# Substitutions in a minibinder against a MazG-like domain

The starting design was a helical minibinder of 85 residues, modelled against an NTP pyrophosphohydrolase MazG-like domain-containing protein from the Stenosarchaea group.

Target: MDEQRTVAAFVDDHDLDAPPEYRLLDVVSELGEVAKDAAESTGYGAHPDRIAVSDDELGDALFALFALADSLDVDAGEALDESLAKYEERIEASGAPDSGED

Starting design: SVREEVAELLRRILESDDPTMKTLFLFMILRDFAKEFKRKAKSREEAREALPDLLELAKAFIEYMKTGDSRKMREVIERILRRLQ

The predicted pose of the binder on its target:
Amino acid sequence: MDEQRTVAAFVDDHDLDAPPEYRLLDVVSELGEVAKDAAESTGYGAHPDRIAVSDDELGDALFALFALADSLDVDAGEALDESLAKYEERIEASGAPDSGED
Amino acid sequence: SVREEVAELLRRILESDDPTMKTLFLFMILRDFAKEFKRKAKSREEAREALPDLLELAKAFIEYMKTGDSRKMREVIERILRRLQ
């Protein structure tokens, strides 16, 4: 996956390599930052229609996931393709009319 | 402090009627713990040792959401806070 290779090159260029255990903690942390943006943007639930997440936190979450995948020698693009195929089978089995658009 | 922030987030979980908000608050607690474990870990082994605690908390939250019983979740949170002191 091109985005994963870009992250891997960034990690290598800046000597930021870390074992998978540290990458897992980063993923948990960045998903929590996404949750924090969602909670704050809604006024902690008072205005649920205002939900928003900043581009920065989404970017950080993507970085953490790609860095994790790289540390595990996993191709994230192939992993995603396998998940999409699995979801397609479940949608077809449930009788849903969705071809992946819903 | 981490203890004060986590205590406030836990109160919000217990007081909220909104499952989505409860879940967001849990992720913020997990964020606080993950940041502290990463900051304190001096080796790959220490970072690895943090992962079961985060998993146990997530499992306890799921049980709370299914049953309404918060006792295990609160116990796990307090144990993790004491470990991080």
């Amino acid at each position: 996956m091109d985005e994963q290779r870009t992250v891997a090159a960034f990690v290598d260029d800046h000597d930021l390599d870390a074992p998978p255990e540290y990458r897992l903690l980063d993923v948990v942390s960045e998903l929590g930052e996404v949750a924090k943006d969602a909670a704050e943007s809604t006024g902690y639930g008072a205005h649920p229609d205002r939900i928003a997440v900043s581009d920065d936190e989404l970017g950080d979450a993507l970085f953490a996931l790609f860095a994790l995948a790289d540390s595990l020698d996993v191709d994230a693009g192939e992993a995603l393709d396998e998940s999409l195929a699995k979801y397609e089978e479940r949608i077809e089995a449930s009788g849903a009319p969705d071809s992946g658009e819903d | 402090s981490v203890r004060e922030e986590v205590a406030e987030l836990l109160r919000r979980i217990l007081e909220s009627d909104d499952p989505t908000m409860k879940t967001l608050f849990l992720f913020m607690i997990l964020r606080d713990f993950a940041k502290e474990f990463k900051r304190k870990a001096k080796s790959r082994e220490e970072a690895r040792e943090a992962l079961p605690d985060l998993l146990e908390l997530a499992k306890a939250f799921i049980e709370y959401m299914k049953t309404g019983d918060s006792r295990k979740m609160r116990e796990v949170i307090e144990r993790i806070l004491r470990r991080l002191q």

The binder's second helix lay along a helical stretch of the target, with Met21, Leu24, Phe25 and Met28 covering the target's Ala35 to Gly45 region. Further along, the binder's Arg31, Lys35 and Lys38 met acidic side chains, while the following loop and third helix covered the target's Pro19 to Val28 region. All structures and binding effects described here were computed, not measured.

## K35R, S43N and L51P

In the binder, Lys35 formed a salt bridge with the target's Glu33, Ser43 made a backbone hydrogen bond to target Tyr22, and Leu51 rested on target Leu24 and Leu25. The mutant ranked far worse. Arg35 kept the bridge, but Asn43 and Pro51 made no lasting contact, and binder Arg44 lost its partners. Proline may have both removed hydrophobic contact and distorted the third helix.

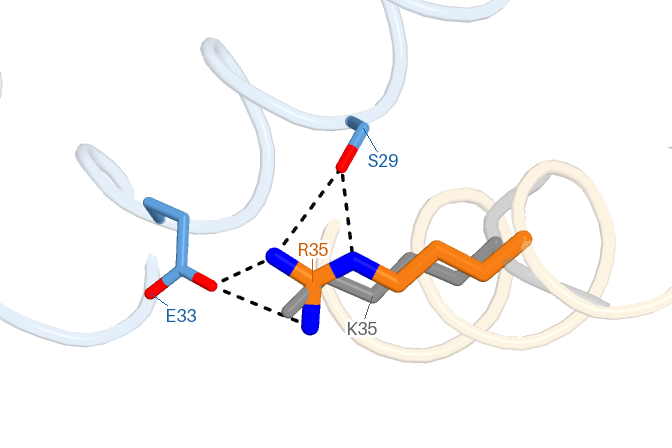
K35R beside target Ser29 and Glu33, with the old side chain gray, the new one orange and target residues blue. Dashes in these pictures mark polar contacts in a single prediction; only those that persist from model to model count as bonds in the text.

## F25D, M28I, L30I and A47L

Binder Phe25 touched the target's Tyr44, Met28 its Ala35 and Lys36, and Ala47 its Glu21 and Tyr22; Leu30 only grazed its Val28. Predicted binding was greatly reduced. Ile30 reached Val28, but Asp25 hardly met Tyr44, Ile28 lost Ala35 and Leu47 lost Glu21. Replacing an aromatic contact with a carboxylate was plausibly costly, though it was not tested alone.

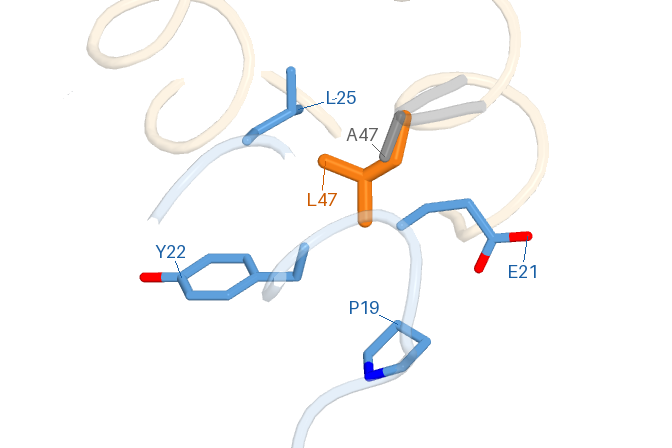
A47L near target Pro19, Glu21, Tyr22 and Leu25.

## M21P and A41I

The binder's Met21 lay against target Ala39, Tyr44 and Gly45, and its Ala41 against target Tyr22. This mutant was a much poorer predicted binder and could not be placed reliably on the target. Proline lacks methionine's reach and isoleucine may have crowded the loop, disturbing both ends of the interface.

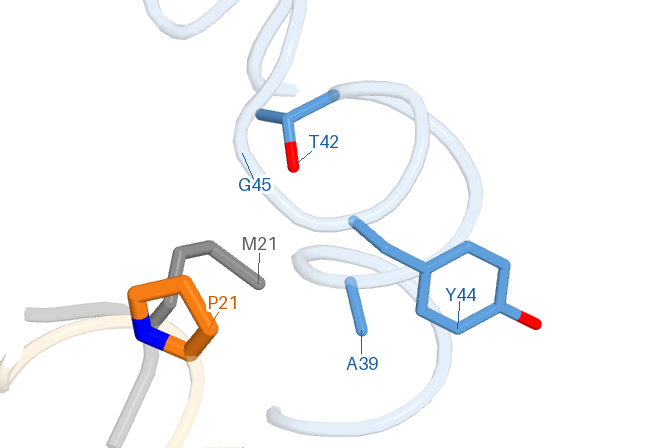
M21P near target Ala39, Thr42, Tyr44 and Gly45.

## F25W, R31K and R44M

Binder Phe25 sat on the target's Tyr44, while Arg31 and Arg44 formed salt bridges with target Glu33 and Glu21, respectively. The mutant ranked far worse. Both bridges disappeared, even though Lys31 retained the charge, and Trp25 only brushed Tyr44. The lost charge pairs and a poorer aromatic fit could each have contributed.

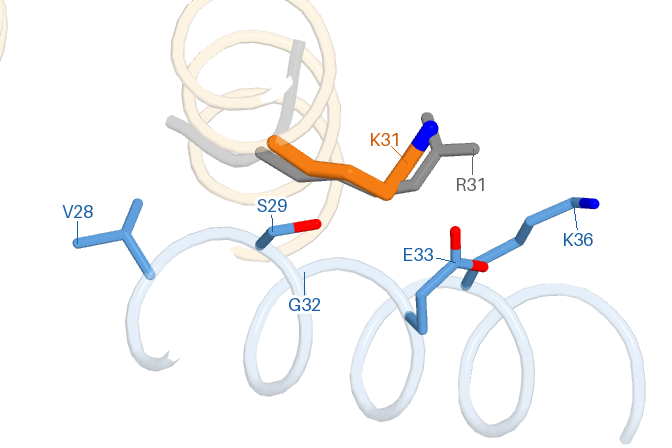
R31K near target Ser29, Gly32, Glu33 and Lys36.

## K35R and K38L

These binder lysines paired with the target's Glu33 and Asp26, respectively. Predicted binding was essentially unchanged, and the parent sequence was retained. Arg35 preserved its bridge, while Leu38 settled against target Tyr22 and Leu25, perhaps replacing the lost charge pair with hydrophobic contact. This also suggested that K35R had not caused the first mutant's decline.

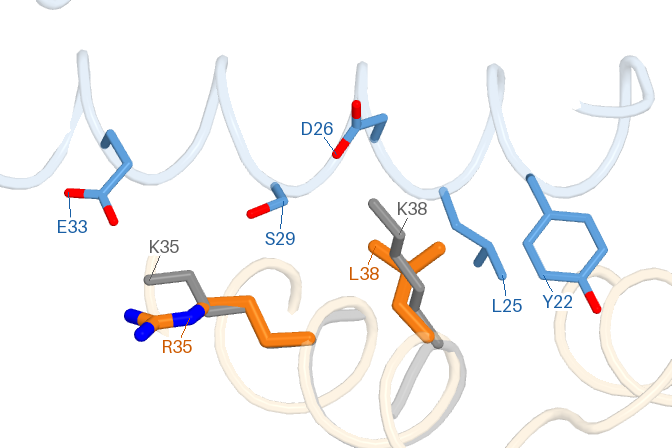
K38L and K35R near target Tyr22, Leu25, Asp26 and Glu33.

## L10R, K35Q and I62N

Binder Leu10 and Ile62 had no persistent contact with the target, whereas Lys35 paired with its Glu33. The mutant ranked better and became the parent sequence. Gln35 hydrogen-bonded to target Ser29 and Glu33, and binder Lys38 gained contact with target Tyr22. Arg10 and Asn62 stayed out of the interface, so the gain could have come from the new hydrogen bonding or from effects within the binder.

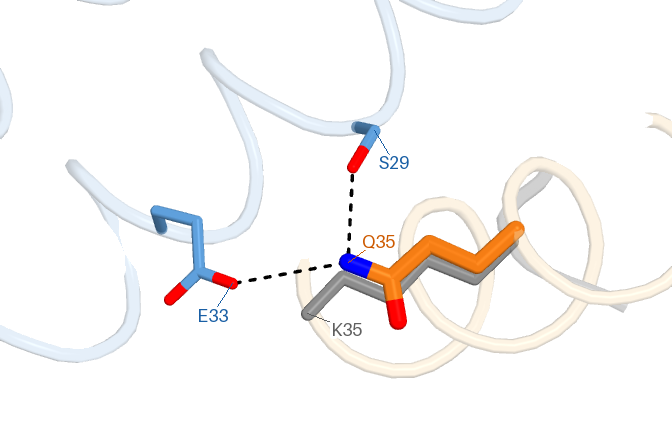
K35Q beside target Ser29 and Glu33.

## V2L and P52D

Neither Val2 nor Pro52 of the binder engaged the target. Predicted binding improved, and both substitutions were carried forward. The new side chains also made no contact, but binder Ala34 gained target Ser29 and binder Leu51 gained target Glu21, while contacts to target Ala35 and Tyr22 thinned. Removing a proline may have relaxed the third helix, although its effect cannot be separated from that of V2L.

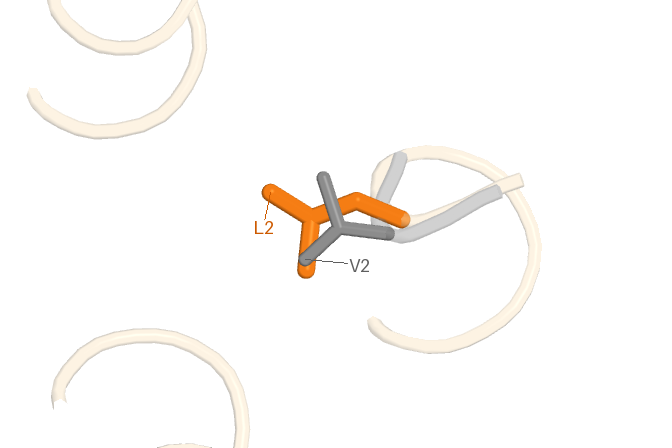
V2L, with no target residue close enough to be drawn.

## F27K and A34K

Binder Phe27 skimmed the target's Gly32 and Ala35, and Ala34 sat against its Val28 and Ser29. The mutant was predicted to bind far worse, and no dependable bound arrangement emerged. A lysine probably could not fit where alanine approached the target helix so closely, and losing Phe27 may have added to the damage.

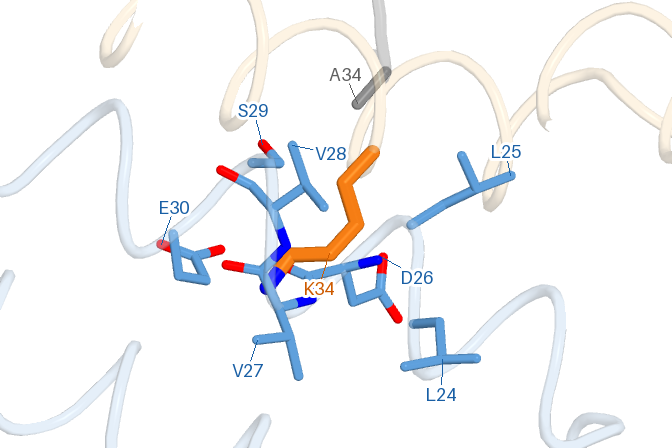
A34K laid onto the parent sequence's pose, near target Leu25, Val28 and Ser29.

## Q35K and K66E

The binder's Gln35 hydrogen-bonded to target Ser29 and Glu33, while its Lys66 lay outside the interface. The mutant ranked about the same and was not adopted. Lys35 restored the Glu33 salt bridge, and Glu66 made no contact. Lysine and glutamine thus seemed interchangeable here, hinting that the earlier gain owed more to L10R or I62N.

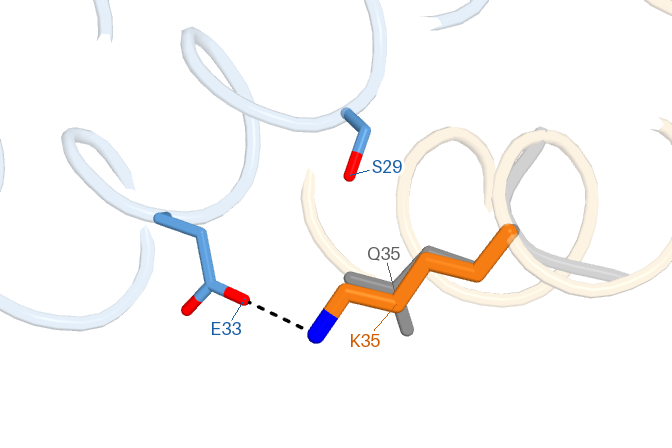
Q35K beside target Ser29 and Glu33.

## L24I and F27L

Binder Leu24 covered the target's Ala35, Ala38 and Ala39, with Phe27 lightly touching its Gly32 and Ala35. Predicted binding was about unchanged, so the parent sequence stood. Ile24 lost Ala38, but Leu27 and the binder's Met28 both picked up Ala35. This alanine-rich patch apparently accepted more than one arrangement of hydrophobic side chains.

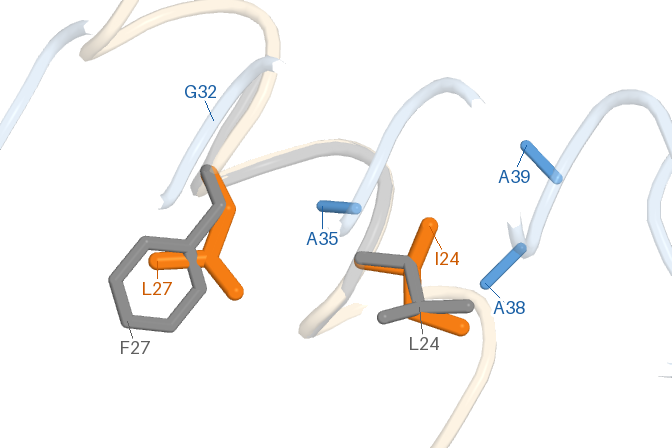
L24I and F27L near target Gly32, Ala35, Ala38 and Ala39.

## F37K and R44Q

Binder Phe37 grazed the target's Leu25, while Arg44 lay against its Pro19 and formed a salt bridge with its Glu21. The mutant ranked worse. Gln44 kept both neighbours but offered Glu21 only a hydrogen bond, and Lys37 did not engage the target. A neutral amide may have been an incomplete replacement for arginine, though F37K could also have been responsible.

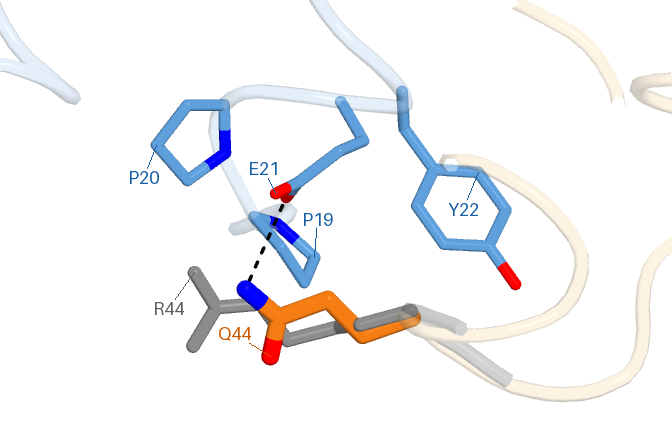
R44Q near target Pro19, Glu21 and Tyr22.

## R12L, K42Y and R44H

In the binder, Arg12 touched target Tyr44, Lys42 brushed target Tyr22, and Arg44 paired with target Glu21. The result was a much poorer predicted binder. Leu12 and Tyr42 made much the same contacts as their predecessors. His44, however, replaced the salt bridge with a hydrogen bond, and binder Arg48 lost its close fit against Glu21, again suggesting that this glutamate favored a long, positive partner.

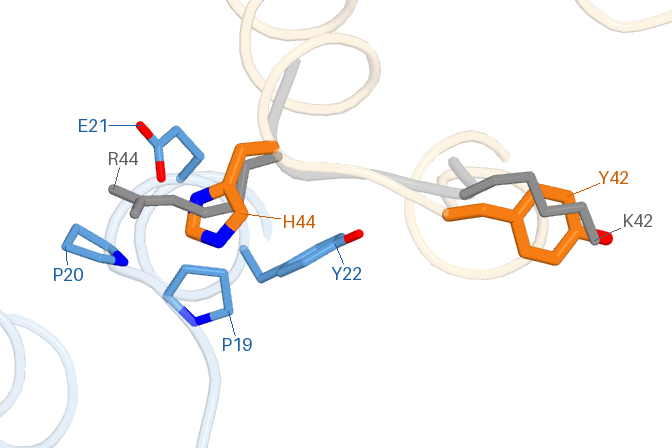
R44H and K42Y near target Pro19, Glu21 and Tyr22.

## R31H and L51A

Binder Arg31 crossed the target's Gly32 and paired with its Glu33, while Leu51 touched its Glu21, Leu24 and Leu25. Predicted binding fell sharply. His31 hydrogen-bonded to target Ser29 and Glu33 without a salt bridge, Ala51 reached only Leu24, and binder Arg48 lost its bridge to Glu21. The new hydrogen bonds apparently could not offset the lost charge pairs and hydrophobic bulk.

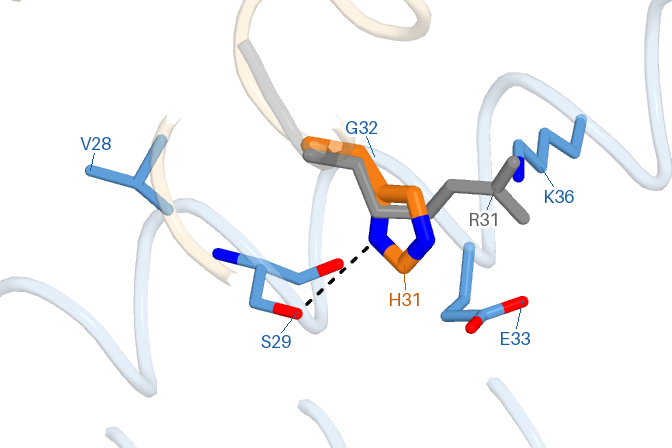
R31H near target Ser29, Gly32 and Glu33.

## Q35K, L55A, K59D and E78D

Of these binder residues, only Gln35 engaged the target, through Ser29 and Glu33. The mutant was predicted to bind better and became the parent sequence. Lys35 regained the Glu33 bridge and binder Phe37 met target Leu25, while binder Arg48 drew away from target Glu21. Since Q35K had accompanied no improvement before, the other substitutions may have mattered more, but they touched nothing on the target and the contacts do not explain the gain.

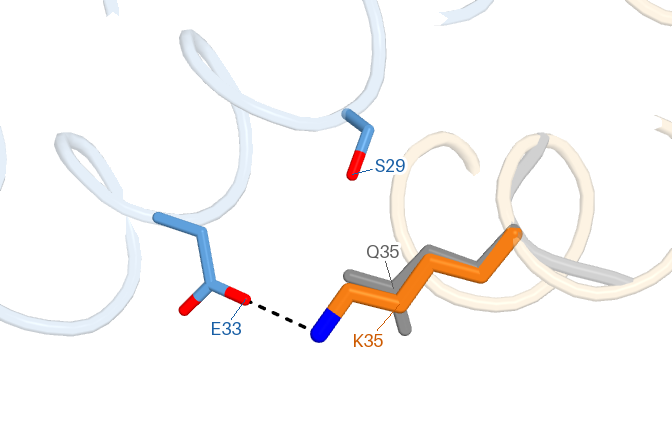
Q35K shown with target Ser29 and Glu33.

## K35Y, R44S, A50V and L51I

Binder Lys35 and Arg44 paired with target Glu33 and Glu21, respectively; Ala50 grazed target Leu25, and Leu51 covered target Glu21, Leu24 and Leu25. The mutant ranked far worse. Val50 and Ile51 kept similar contacts, but Tyr35 offered only a hydrogen bond, Ser44 scarcely reached the target, and binder Ala41 let go of target Tyr22. Shortening Arg44 probably helped loosen this end of the interface.

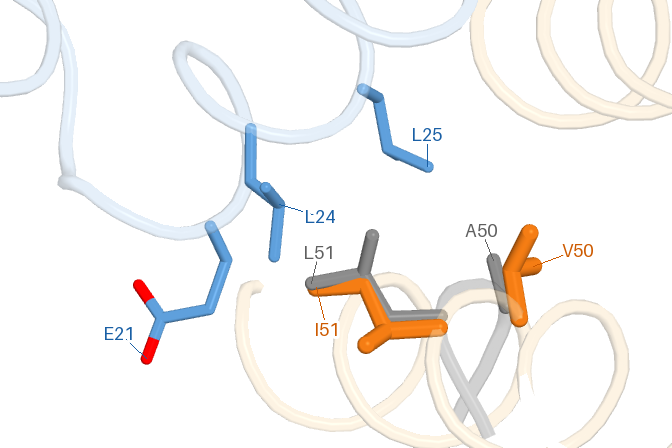
L51I and A50V near target Glu21, Leu24 and Leu25.

## R31Q, K38E, R44H and L51Y

The binder's Arg31, Lys38 and Arg44 paired with target Glu33, Asp26 and Glu21, respectively, and Leu51 lay on the target's Leu24 and Leu25. Predicted binding was greatly reduced, and the binder's placement became too uncertain to assign contacts. Stripping these positive charges, while putting a glutamate opposite Asp26, likely spoiled the match to the acidic surface.

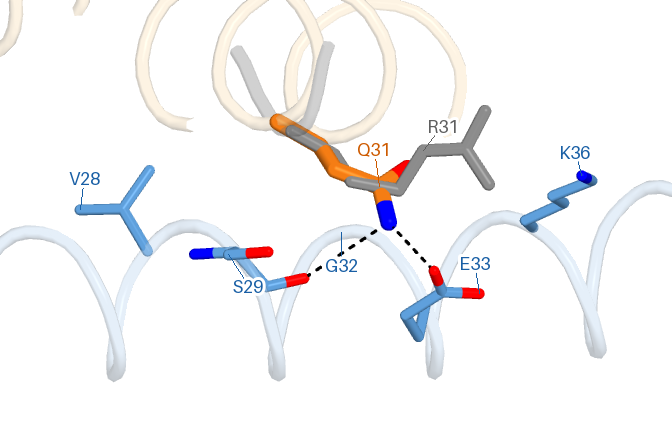
R31Q near target Ser29, Gly32, Glu33 and Lys36.

## R31A, A41L and A47L

Binder Arg31 paired with target Glu33 but also lay near the like-charged target Lys36. Ala41 held target Tyr22 through side-chain contact and a backbone hydrogen bond, and Ala47 touched target Glu21 and Tyr22. The mutant ranked worse. Leu47 kept its contacts, but Ala31 lost the bridge, and both Leu41 and binder Ser43 came away from Tyr22. Any relief of charge repulsion was apparently outweighed by these losses.

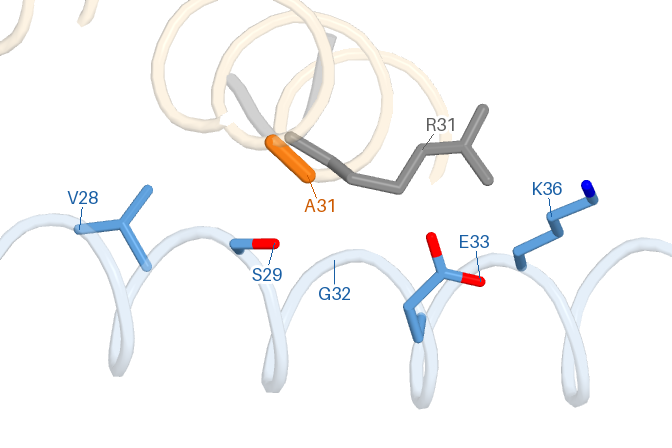
R31A near target Ser29, Gly32, Glu33 and Lys36.

## M21W, F25S, R31N and A34Q

Binder Met21 and Phe25 both touched the target's Tyr44, Arg31 paired with its Glu33, and Ala34 fitted against its Leu25, Val28 and Ser29. This was a far poorer predicted binder, with no trustworthy model of the complex. Reshaping the hydrophobic patch, removing the charge and enlarging the alanine could each have interfered.

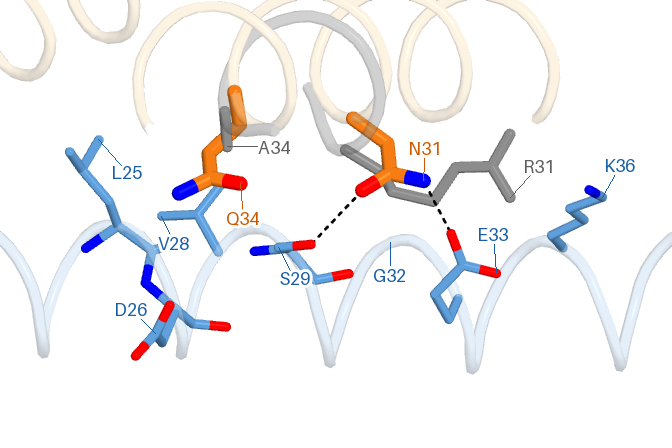
R31N and A34Q near target Leu25, Val28, Ser29 and Glu33.

## The final design and what the target wants

The best design was the mutant made by Q35K, L55A, K59D and E78D. It ranked far better than the start and had a confidently predicted interface.

Final design: SLREEVAELRRRILESDDPTMKTLFLFMILRDFAKEFKRKAKSREEAREALDDLAELADAFNEYMKTGDSRKMREVIDRILRRLQ

With Lys35 restored, it differed from the start by V2L, L10R, P52D, L55A, K59D, I62N and E78D. None of these positions steadily contacted the target, suggesting that they acted through the binder's fold or presentation.

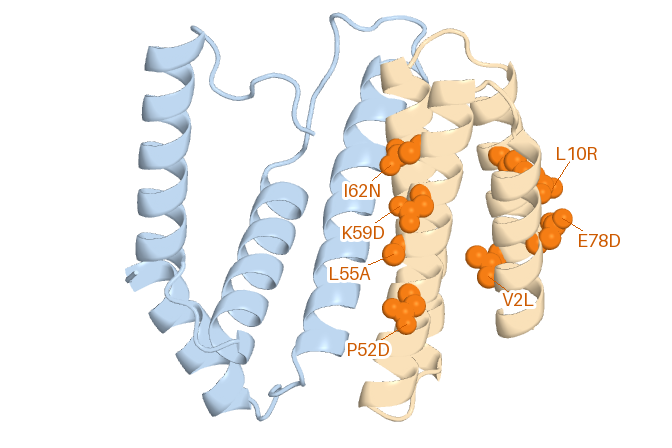
The final complex, with the target pale blue, the binder pale orange and side chains that differ from the start as orange spheres.

Because substitutions came in groups, individual preferences remain inferences. The predictions favored keeping binder Arg31 opposite target Glu33 and binder Arg44 opposite target Glu21. Binder position 35 accepted lysine, arginine or glutamine, and position 38 accepted lysine or leucine.

They also favored hydrophobic side chains at binder positions 21, 24, 25 and 28, over the target's alanine patch, Lys36 and Tyr44, and a leucine at 51 against target Leu24 and Leu25. Small residues suited binder position 34, against the target helix, and position 41, in the loop holding target Tyr22. The predictions argued against enlarging those alanines, putting proline in the contacting helices, replacing Phe25 with a small polar residue, or removing the arginines that face the target's glutamates.